# Varying a nanobody against a Frankia RelE family toxin

The target was a RelE family toxin of a type II toxin-antitoxin system from unclassified Frankia.

Target sequence: MKYTFRWRERAVRQLRAIPQPTALALLRALSLLGDDPRRPGSQVKKLAGHEDRYRLRVGDHRLLYEMDDGVLVVLAVGVGHRREVYCGM

Starting nanobody, numbered sequentially along the chain: EVQLVESGGGLVQAGGSLRLFCAASGFTVEHHFIAWLRQAPGKRREWVALIVSDELTLYADSVKDRFTISRDNAKNTVSLQMNSLKPEDTAIYFCARLGLRGFDLWGQGTQVTVSS

Here is the predicted structure of the unmutated complex.
């Protein structure tokens, strides 16, 4: 039931560009999805118009991800109310 | 029967190098985020390095460019290469798995002592 995590190159650069404490908080929240990455909650929202695409919210930051056959692929990381600037929206 | 076991600690002169190993059993390191933390005497435990994937590793500012975290999926281990060691790096070093409520699995720790 554990997912393999993969990161798009853009998402890696975006994560490295935010302050380390914020990056660690995002990663801790992401690790919680290892058991059920699809479960809706206050921090997780399924995105309309996409198959298996979700947003994880931590403070002002958002992490965009998709599931693909046992793999959780992190697509982008950015500021929450600026999510329209995410690539692939 | 899930556990982490650290090894490779010891005494080293300032400026020297040391490699720590963290062996996992009962789970696969490739599917998890594994960190190194350290605790010096009388101080709070602090995060040192985290491996999320082969492409994504993170480091505390105090060790950046001196320490390298890596993993060997075939041996199911995570290692910490520590270069240019300073007396301030003296601590018990722990590996830990990042889980549901923070770090949910810890090794016993391995002592690193850096002499001036």
């Amino acid at each position: 039931m554990k997912y393999t995590f993969r990161w798009r190159e853009r998402a890696v650069r975006q994560l490295r560009a935010i302050p380390q404490p914020t990056a660690l908080a995002l990663l801790r929240a992401l690790s919680l999805l290892g058991d059920d990455p699809r479960r809706p909650g206050s921090q997780v929202k399924k995105l309309a118009g996409h198959e298996d695409r979700y947003r994880l919210r931590v403070g002002d930051h958002r992490l965009l991800y998709e599931m693909d056959d046992g793999v959780l692929v992190v697509l982008a990381v950015g500021v929450g109310h600026r999510r329209e600037v995410y690539c692939g929206m | 029967e899930v556990q982490l076991v650290e090894s490779g600690g010891g005494l080293v002169q300032a400026g020297g190098s040391l490699r720590l190993f963290c062996a996992a059993s009962g789970f696969t390191v490739e599917h998890h985020f594994i960190a190194w933390l350290r605790q010096a005497p009388g101080k709070r435990r602090e995060w040192v390095a985290l491996i999320v994937s082969d492409e994504l590793t993170l480091y505390a500012d105090s060790v950046k460019d001196r320490f390298t975290i890596s993993r060997d999926n075939a041996k199911n281990t995570v290692s910490l290469q520590m270069n240019s060691l300073k007396p301030e790096d003296t601590a018990i070093y722990f590996c830990a798995r990042l889980g549901l409520r923070g770090f949910d699995l810890w090794g016993q720790g391995t002592q690193v002592t850096v002499s001036s």

All structures and effects described here were computed, and none was measured in a laboratory.

## 1. L58→K

L58→K in CDR2 was predicted to diminish binding, so the starting design remained the incumbent. Leucine had grazed target L15, L24 and L27, whereas the lysine variant could not be placed confidently. A charge may have been unwelcome beside these nonpolar helical residues.

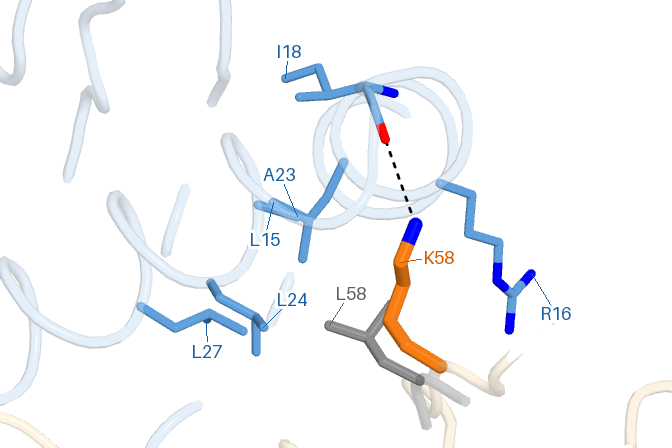
Binder L58→K near target L15, L24 and L27, with the old side chain gray, the new one orange and target residues blue. Only one of the repeated predictions is pictured each time, with dashes for its possible hydrogen bonds; some don't hold up in repeat predictions, and the text doesn't count them.

## 2. Y59→Q/D104→E

Y59→Q/D104→E was predicted to boost binding and became the incumbent. In CDR2, glutamine kept tyrosine's backbone hydrogen bond with target Q20. In CDR3, neither acid at 104 touched the target consistently. These contacts left the gain unexplained, and neither replacement could be credited alone.

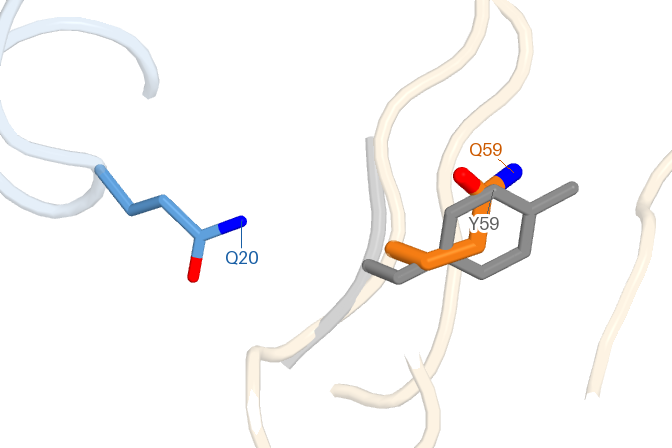
Binder Y59→Q beside target Q20.

## 3. F33→W

With F33→W, predicted binding diminished sharply, and the variant was discarded. This CDR1 phenylalanine had nestled against target F5, L27, L30 and S31, between a strand and a helix. Tryptophan left the binder's placement uncertain, perhaps because its double ring was too large for the site.

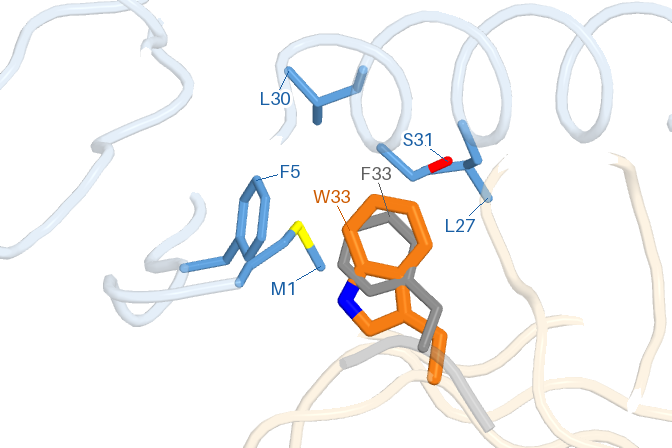
Binder F33→W among target F5, L27, L30 and S31.

## 4. E55→V/L58→K

The CDR2 pair E55→V/L58→K was predicted to diminish binding greatly and was dropped. E55 had rested against target R6 and L58 had brushed target L27, but the variant yielded no reliable arrangement. Lysine had already been unfavorable alone, so valine's share of the loss was uncertain.

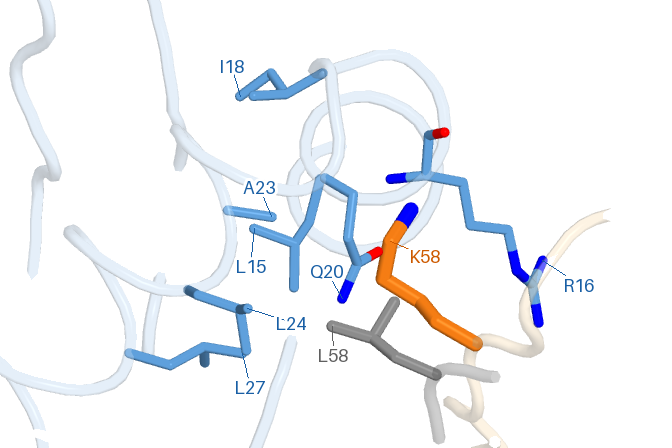
Binder L58→K near target L15, L24 and L27.

## 5. H31→W/L56→F

H31→W/L56→F diminished predicted binding, leaving the incumbent in place. Tryptophan in CDR1 lay against target K2, as histidine had. Phenylalanine in CDR2 kept leucine's contacts with target W7, V12 and L15 and added R16. The extra bulk may have fitted poorly at either position, although the contacts did not show why.

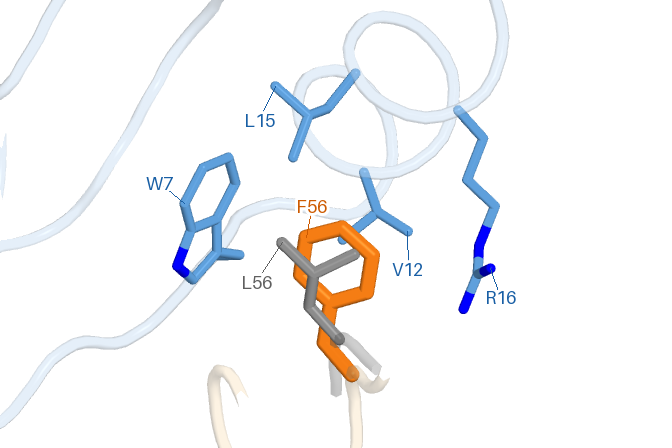
Binder L56→F beside target W7, V12, L15 and R16.

## 6. L50→I

L50→I was predicted to leave binding essentially unchanged and was not kept. This CDR2 leucine had skimmed target L24 and L27, while isoleucine settled against L24 alone. The two equally sized, nonpolar side chains apparently served about equally well.

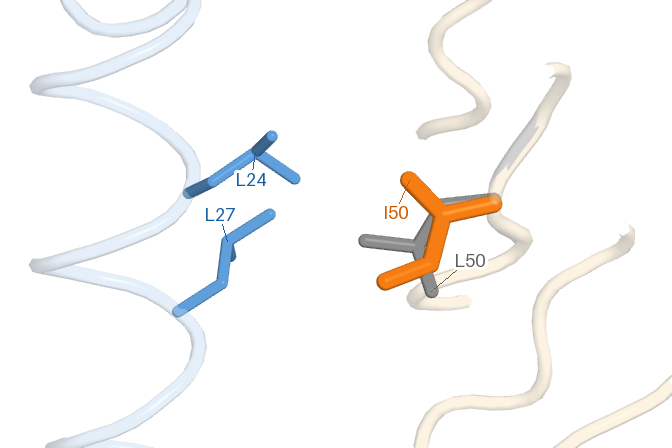
Binder L50→I beside target L24 and L27.

## 7. V52→W

For V52→W, the prediction was greatly diminished binding, and the incumbent stood. Valine in CDR2 had fitted against target W7 and L27. With tryptophan the complex could not be modelled confidently, suggesting that this nonpolar site lacked room for a large ring.

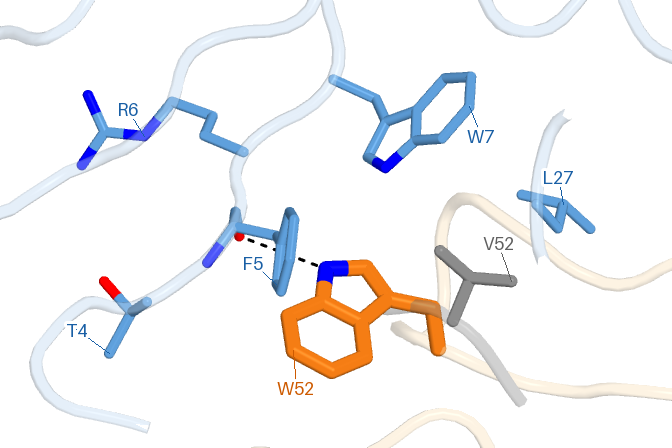
Binder V52→W near target W7 and L27.

## 8. E30→R/H31→Y

E30→R/H31→Y in CDR1 was predicted to boost binding and was carried forward. Arginine lay against target T4, as glutamate had. Histidine had met only target K2, but tyrosine extended along K2, Y3 and T4. Broader coverage of the target's N-terminal stretch was a plausible cause, although the simultaneous charge reversal could also have contributed.

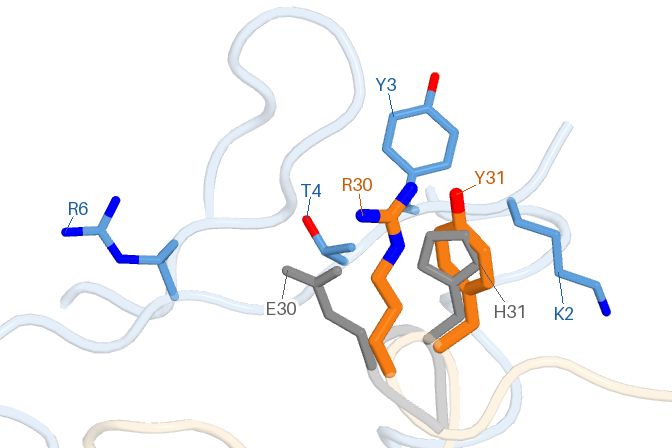
Binder E30→R/H31→Y beside target K2, Y3, T4 and R6.

## 9. T28→S

Predicted binding held steady with T28→S, so the incumbent retained threonine. Neither residue at this CDR1 position made lasting contact with the target, which probably made the missing methyl group unimportant.

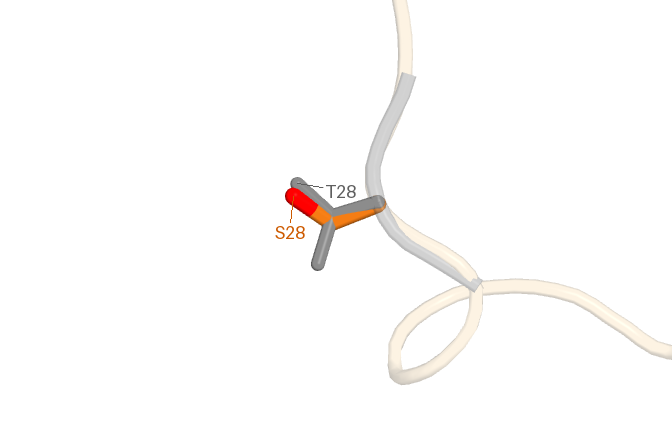
Binder T28→S, with no target residue close enough to be drawn.

## 10. L56→M

L56→M made little difference to predicted binding and was not adopted. Methionine preserved leucine's contacts with target W7 and L15 and also reached V12. Nearby, binder L50 settled against target L27 and binder E55 against target W7. The site seemed to accept a flexible nonpolar chain, but the added contacts brought no clear benefit.

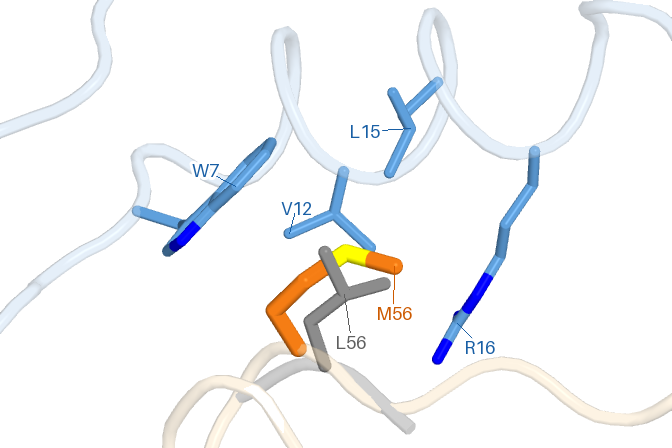
Binder L56→M beside target W7, V12, L15 and R16.

## 11. L100→Y

A predicted boost in binding made L100→Y the new incumbent. Leucine in CDR3 had contacted only target L32. Tyrosine lay across A29 and L32 and formed backbone hydrogen bonds with R28 and S31, all on a target helix, while binder L56 gained contact with target V12. The ring probably covered the helix more fully and helped position the loop.

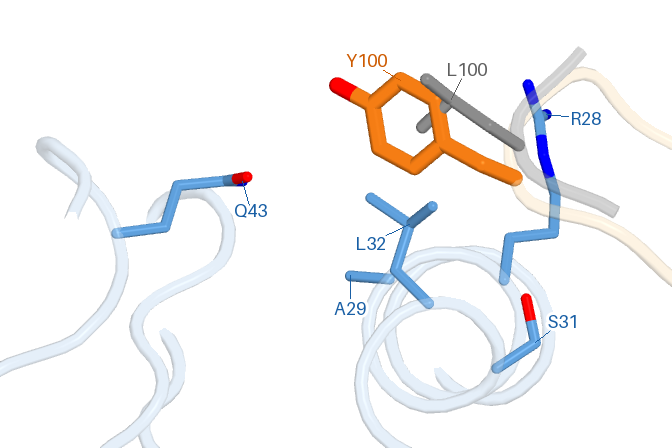
Binder L100→Y beside target R28, A29, S31 and L32.

## 12. L58→F/Y100→F

L58→F/Y100→F was predicted to diminish binding and was set aside. F58 pressed against target L15 and R16, which leucine had only grazed. F100 preserved tyrosine's contacts, including the backbone hydrogen bonds, so these did not require the hydroxyl.

Elsewhere, binder W47 lost contact with target L24, and binder E55 lost its packing and salt bridge with target R6. The bulkier F58 may have shifted the binder, but neither replacement was tested alone.

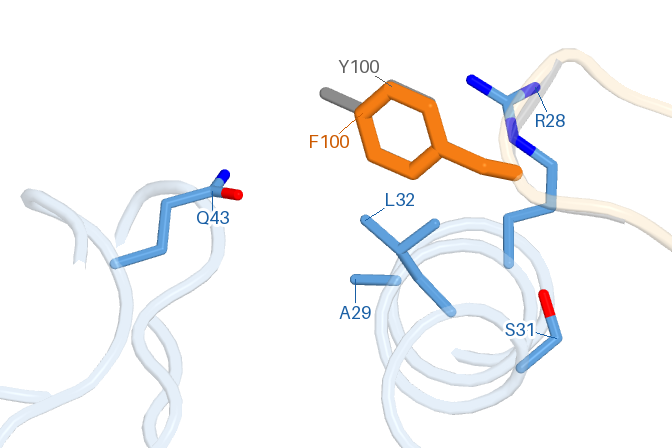
Binder Y100→F beside target R28, A29, S31 and L32.

## 13. L58→P/L98→S

Predicted binding diminished steeply with L58→P/L98→S, and the incumbent stayed. Proline gave up leucine's light contacts with target L15, R16 and L27. In CDR3, L98 had leaned on target L27 and R28, whereas serine only brushed R28 and S31.

Binder E55 gained packing against target W7 but lost its salt bridge to R6. Binder L56 parted from target V12, and binder T57 lost its backbone hydrogen bond with target R16. Proline may have distorted CDR2, and serine may have left a gap against the helix.

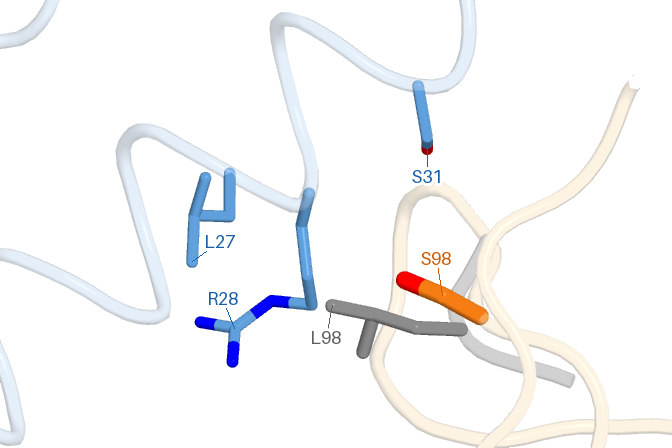
Binder L98→S near target L27, R28 and S31.

## 14. G99→S

G99→S was predicted to have no appreciable effect on binding, and glycine was retained. Both residues made only glancing contact with target R28 and S31. This part of CDR3 apparently had room for a small side chain but little use for it.

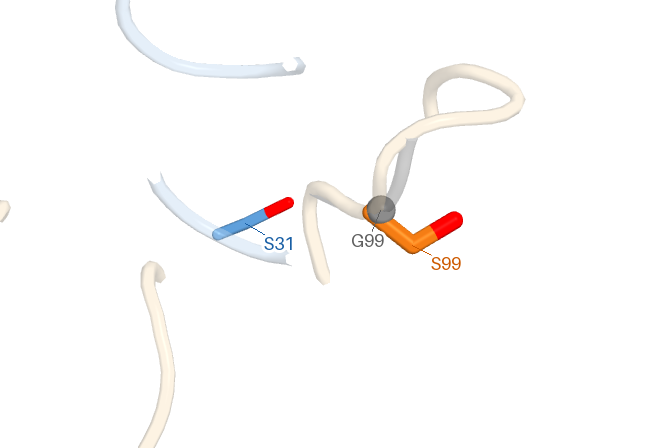
Binder G99→S near target S31.

## 15. V52→I/G102→E

The variant V52→I/G102→E was predicted to diminish binding and went no further. Isoleucine kept valine's contacts with target W7 and L27. Glutamate in CDR3, like glycine, only skimmed target R28 and formed no salt bridge.

A backbone hydrogen bond with target R28 appeared at binder G99 and disappeared at Y100, while binder E55 lost its packing and salt bridge with target R6. Either replacement might have nudged the loops out of position.

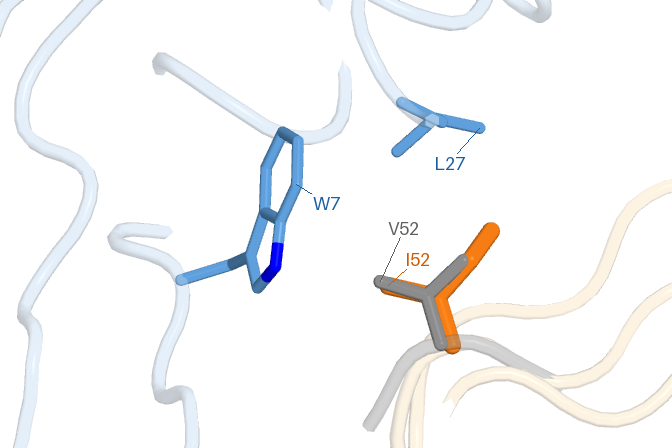
Binder V52→I beside target W7 and L27.

## 16. Y31→N/Y100→E

Y31→N/Y100→E was predicted to diminish binding severely, so both tyrosines stayed. Asparagine kept contact with target K2 but not Y3 or T4. Glutamate touched only target L32, giving up A29 and the backbone hydrogen bonds with R28 and S31. Binder E55 also lost its hydrogen bond to the backbone of target W7. The smaller polar side chains probably could not cover what the rings had, though their separate costs were unknown.

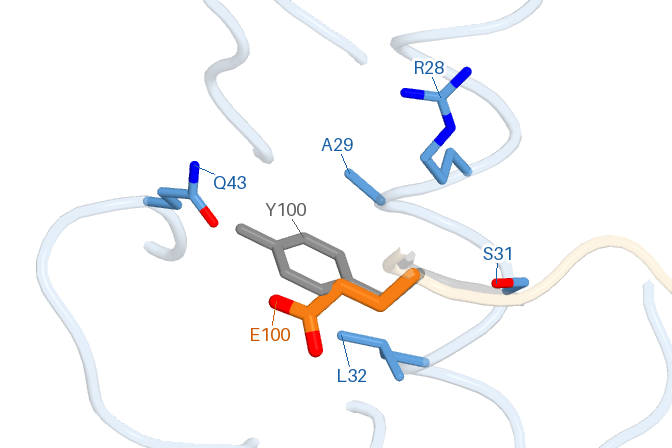
Binder Y100→E near target R28, A29, S31 and L32.

## 17. E55→I

On its own, E55→I diminished predicted binding and was not retained. Glutamate had rested against target R6, formed a salt bridge with it and hydrogen-bonded to the backbone of target W7. Isoleucine merely brushed target W7, V12 and R16. Its hydrocarbon side chain could supply neither polar interaction, which probably explained the loss.

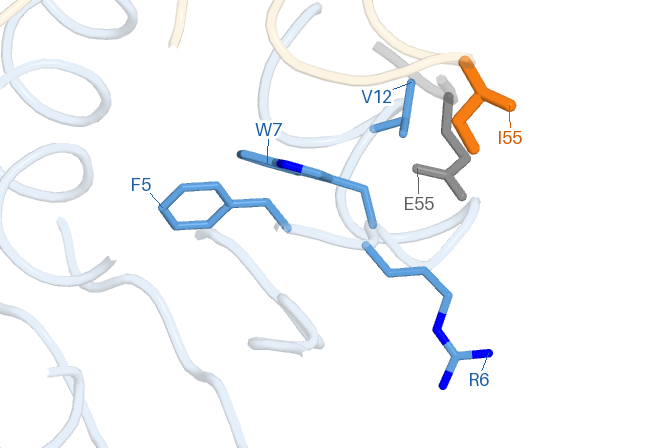
Binder E55→I near target R6, W7 and V12.

## 18. F33→Y/E55→R

F33→Y/E55→R was predicted to diminish binding markedly, and the incumbent remained. Tyrosine held on to target L27 but lost F5, L30 and S31. Arginine exchanged glutamate's interactions with target R6 and W7 for a backbone hydrogen bond with R16.

Binder L56 gained contact with target R16, binder T57 lost its bond to that residue, and binder Y31 lost target Y3. A hydroxyl in a snug nonpolar site and a positive charge near target R6 were both plausible causes.

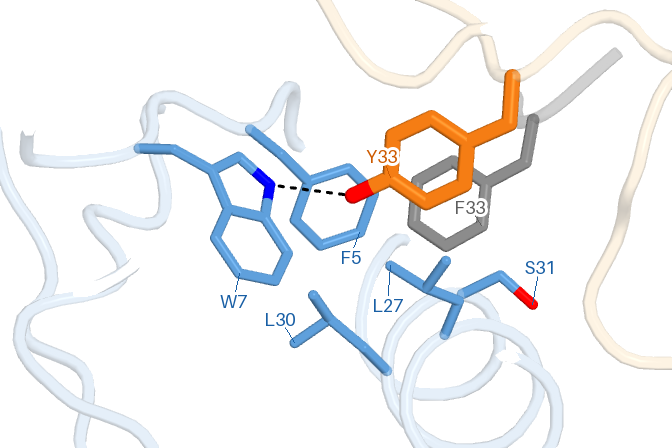
Binder F33→Y among target F5, L27, L30 and S31.

## The final design

The best design was variant 11, which carried E30→R/H31→Y/Y59→Q/L100→Y/D104→E. It was predicted to bind far better than the starting nanobody, and its interface was modelled with confidence.

Final sequence: EVQLVESGGGLVQAGGSLRLFCAASGFTVRYHFIAWLRQAPGKRREWVALIVSDELTLQADSVKDRFTISRDNAKNTVSLQMNSLKPEDTAIYFCARLGYRGFELWGQGTQVTVSS

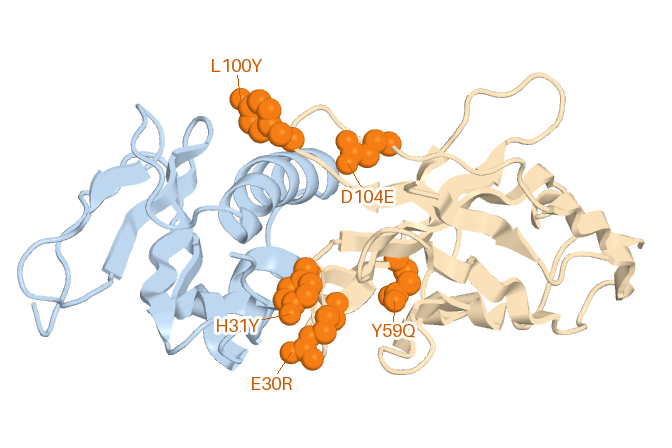
The whole final complex, with the target pale blue, the binder pale orange and side chains that differ from the start as orange spheres.

## What the target asks of a binder

The predictions favored a closely fitted nonpolar center: binder F33 against target F5, L27 and L30, V52 against target W7 and L27, and L98 against target L27 and R28. Leucine or methionine suited binder position 56, beside target W7, V12 and L15, and framework W47 covered target Q20 and L24.

Around this center, the favored design placed Y31 along target K2 to T4, with R30 alongside, and Y100 across target A29 and L32. Glutamate suited binder position 55, pairing with target R6 and the W7 backbone. Backbone hydrogen bonds linked binder T57 to target R16, Q59 to Q20, and Y100 to R28 and S31.

The predictions argued against tryptophan at binder positions 33 or 52, lysine at 58 and loss of the acid at 55. Variants with tyrosine at 33, proline or phenylalanine at 58, serine at 98, or smaller polar residues at 31 and 100 also fared poorly, though these replacements were tested only in pairs. Conservative replacements at 28, 50 and 99 offered no predicted advantage.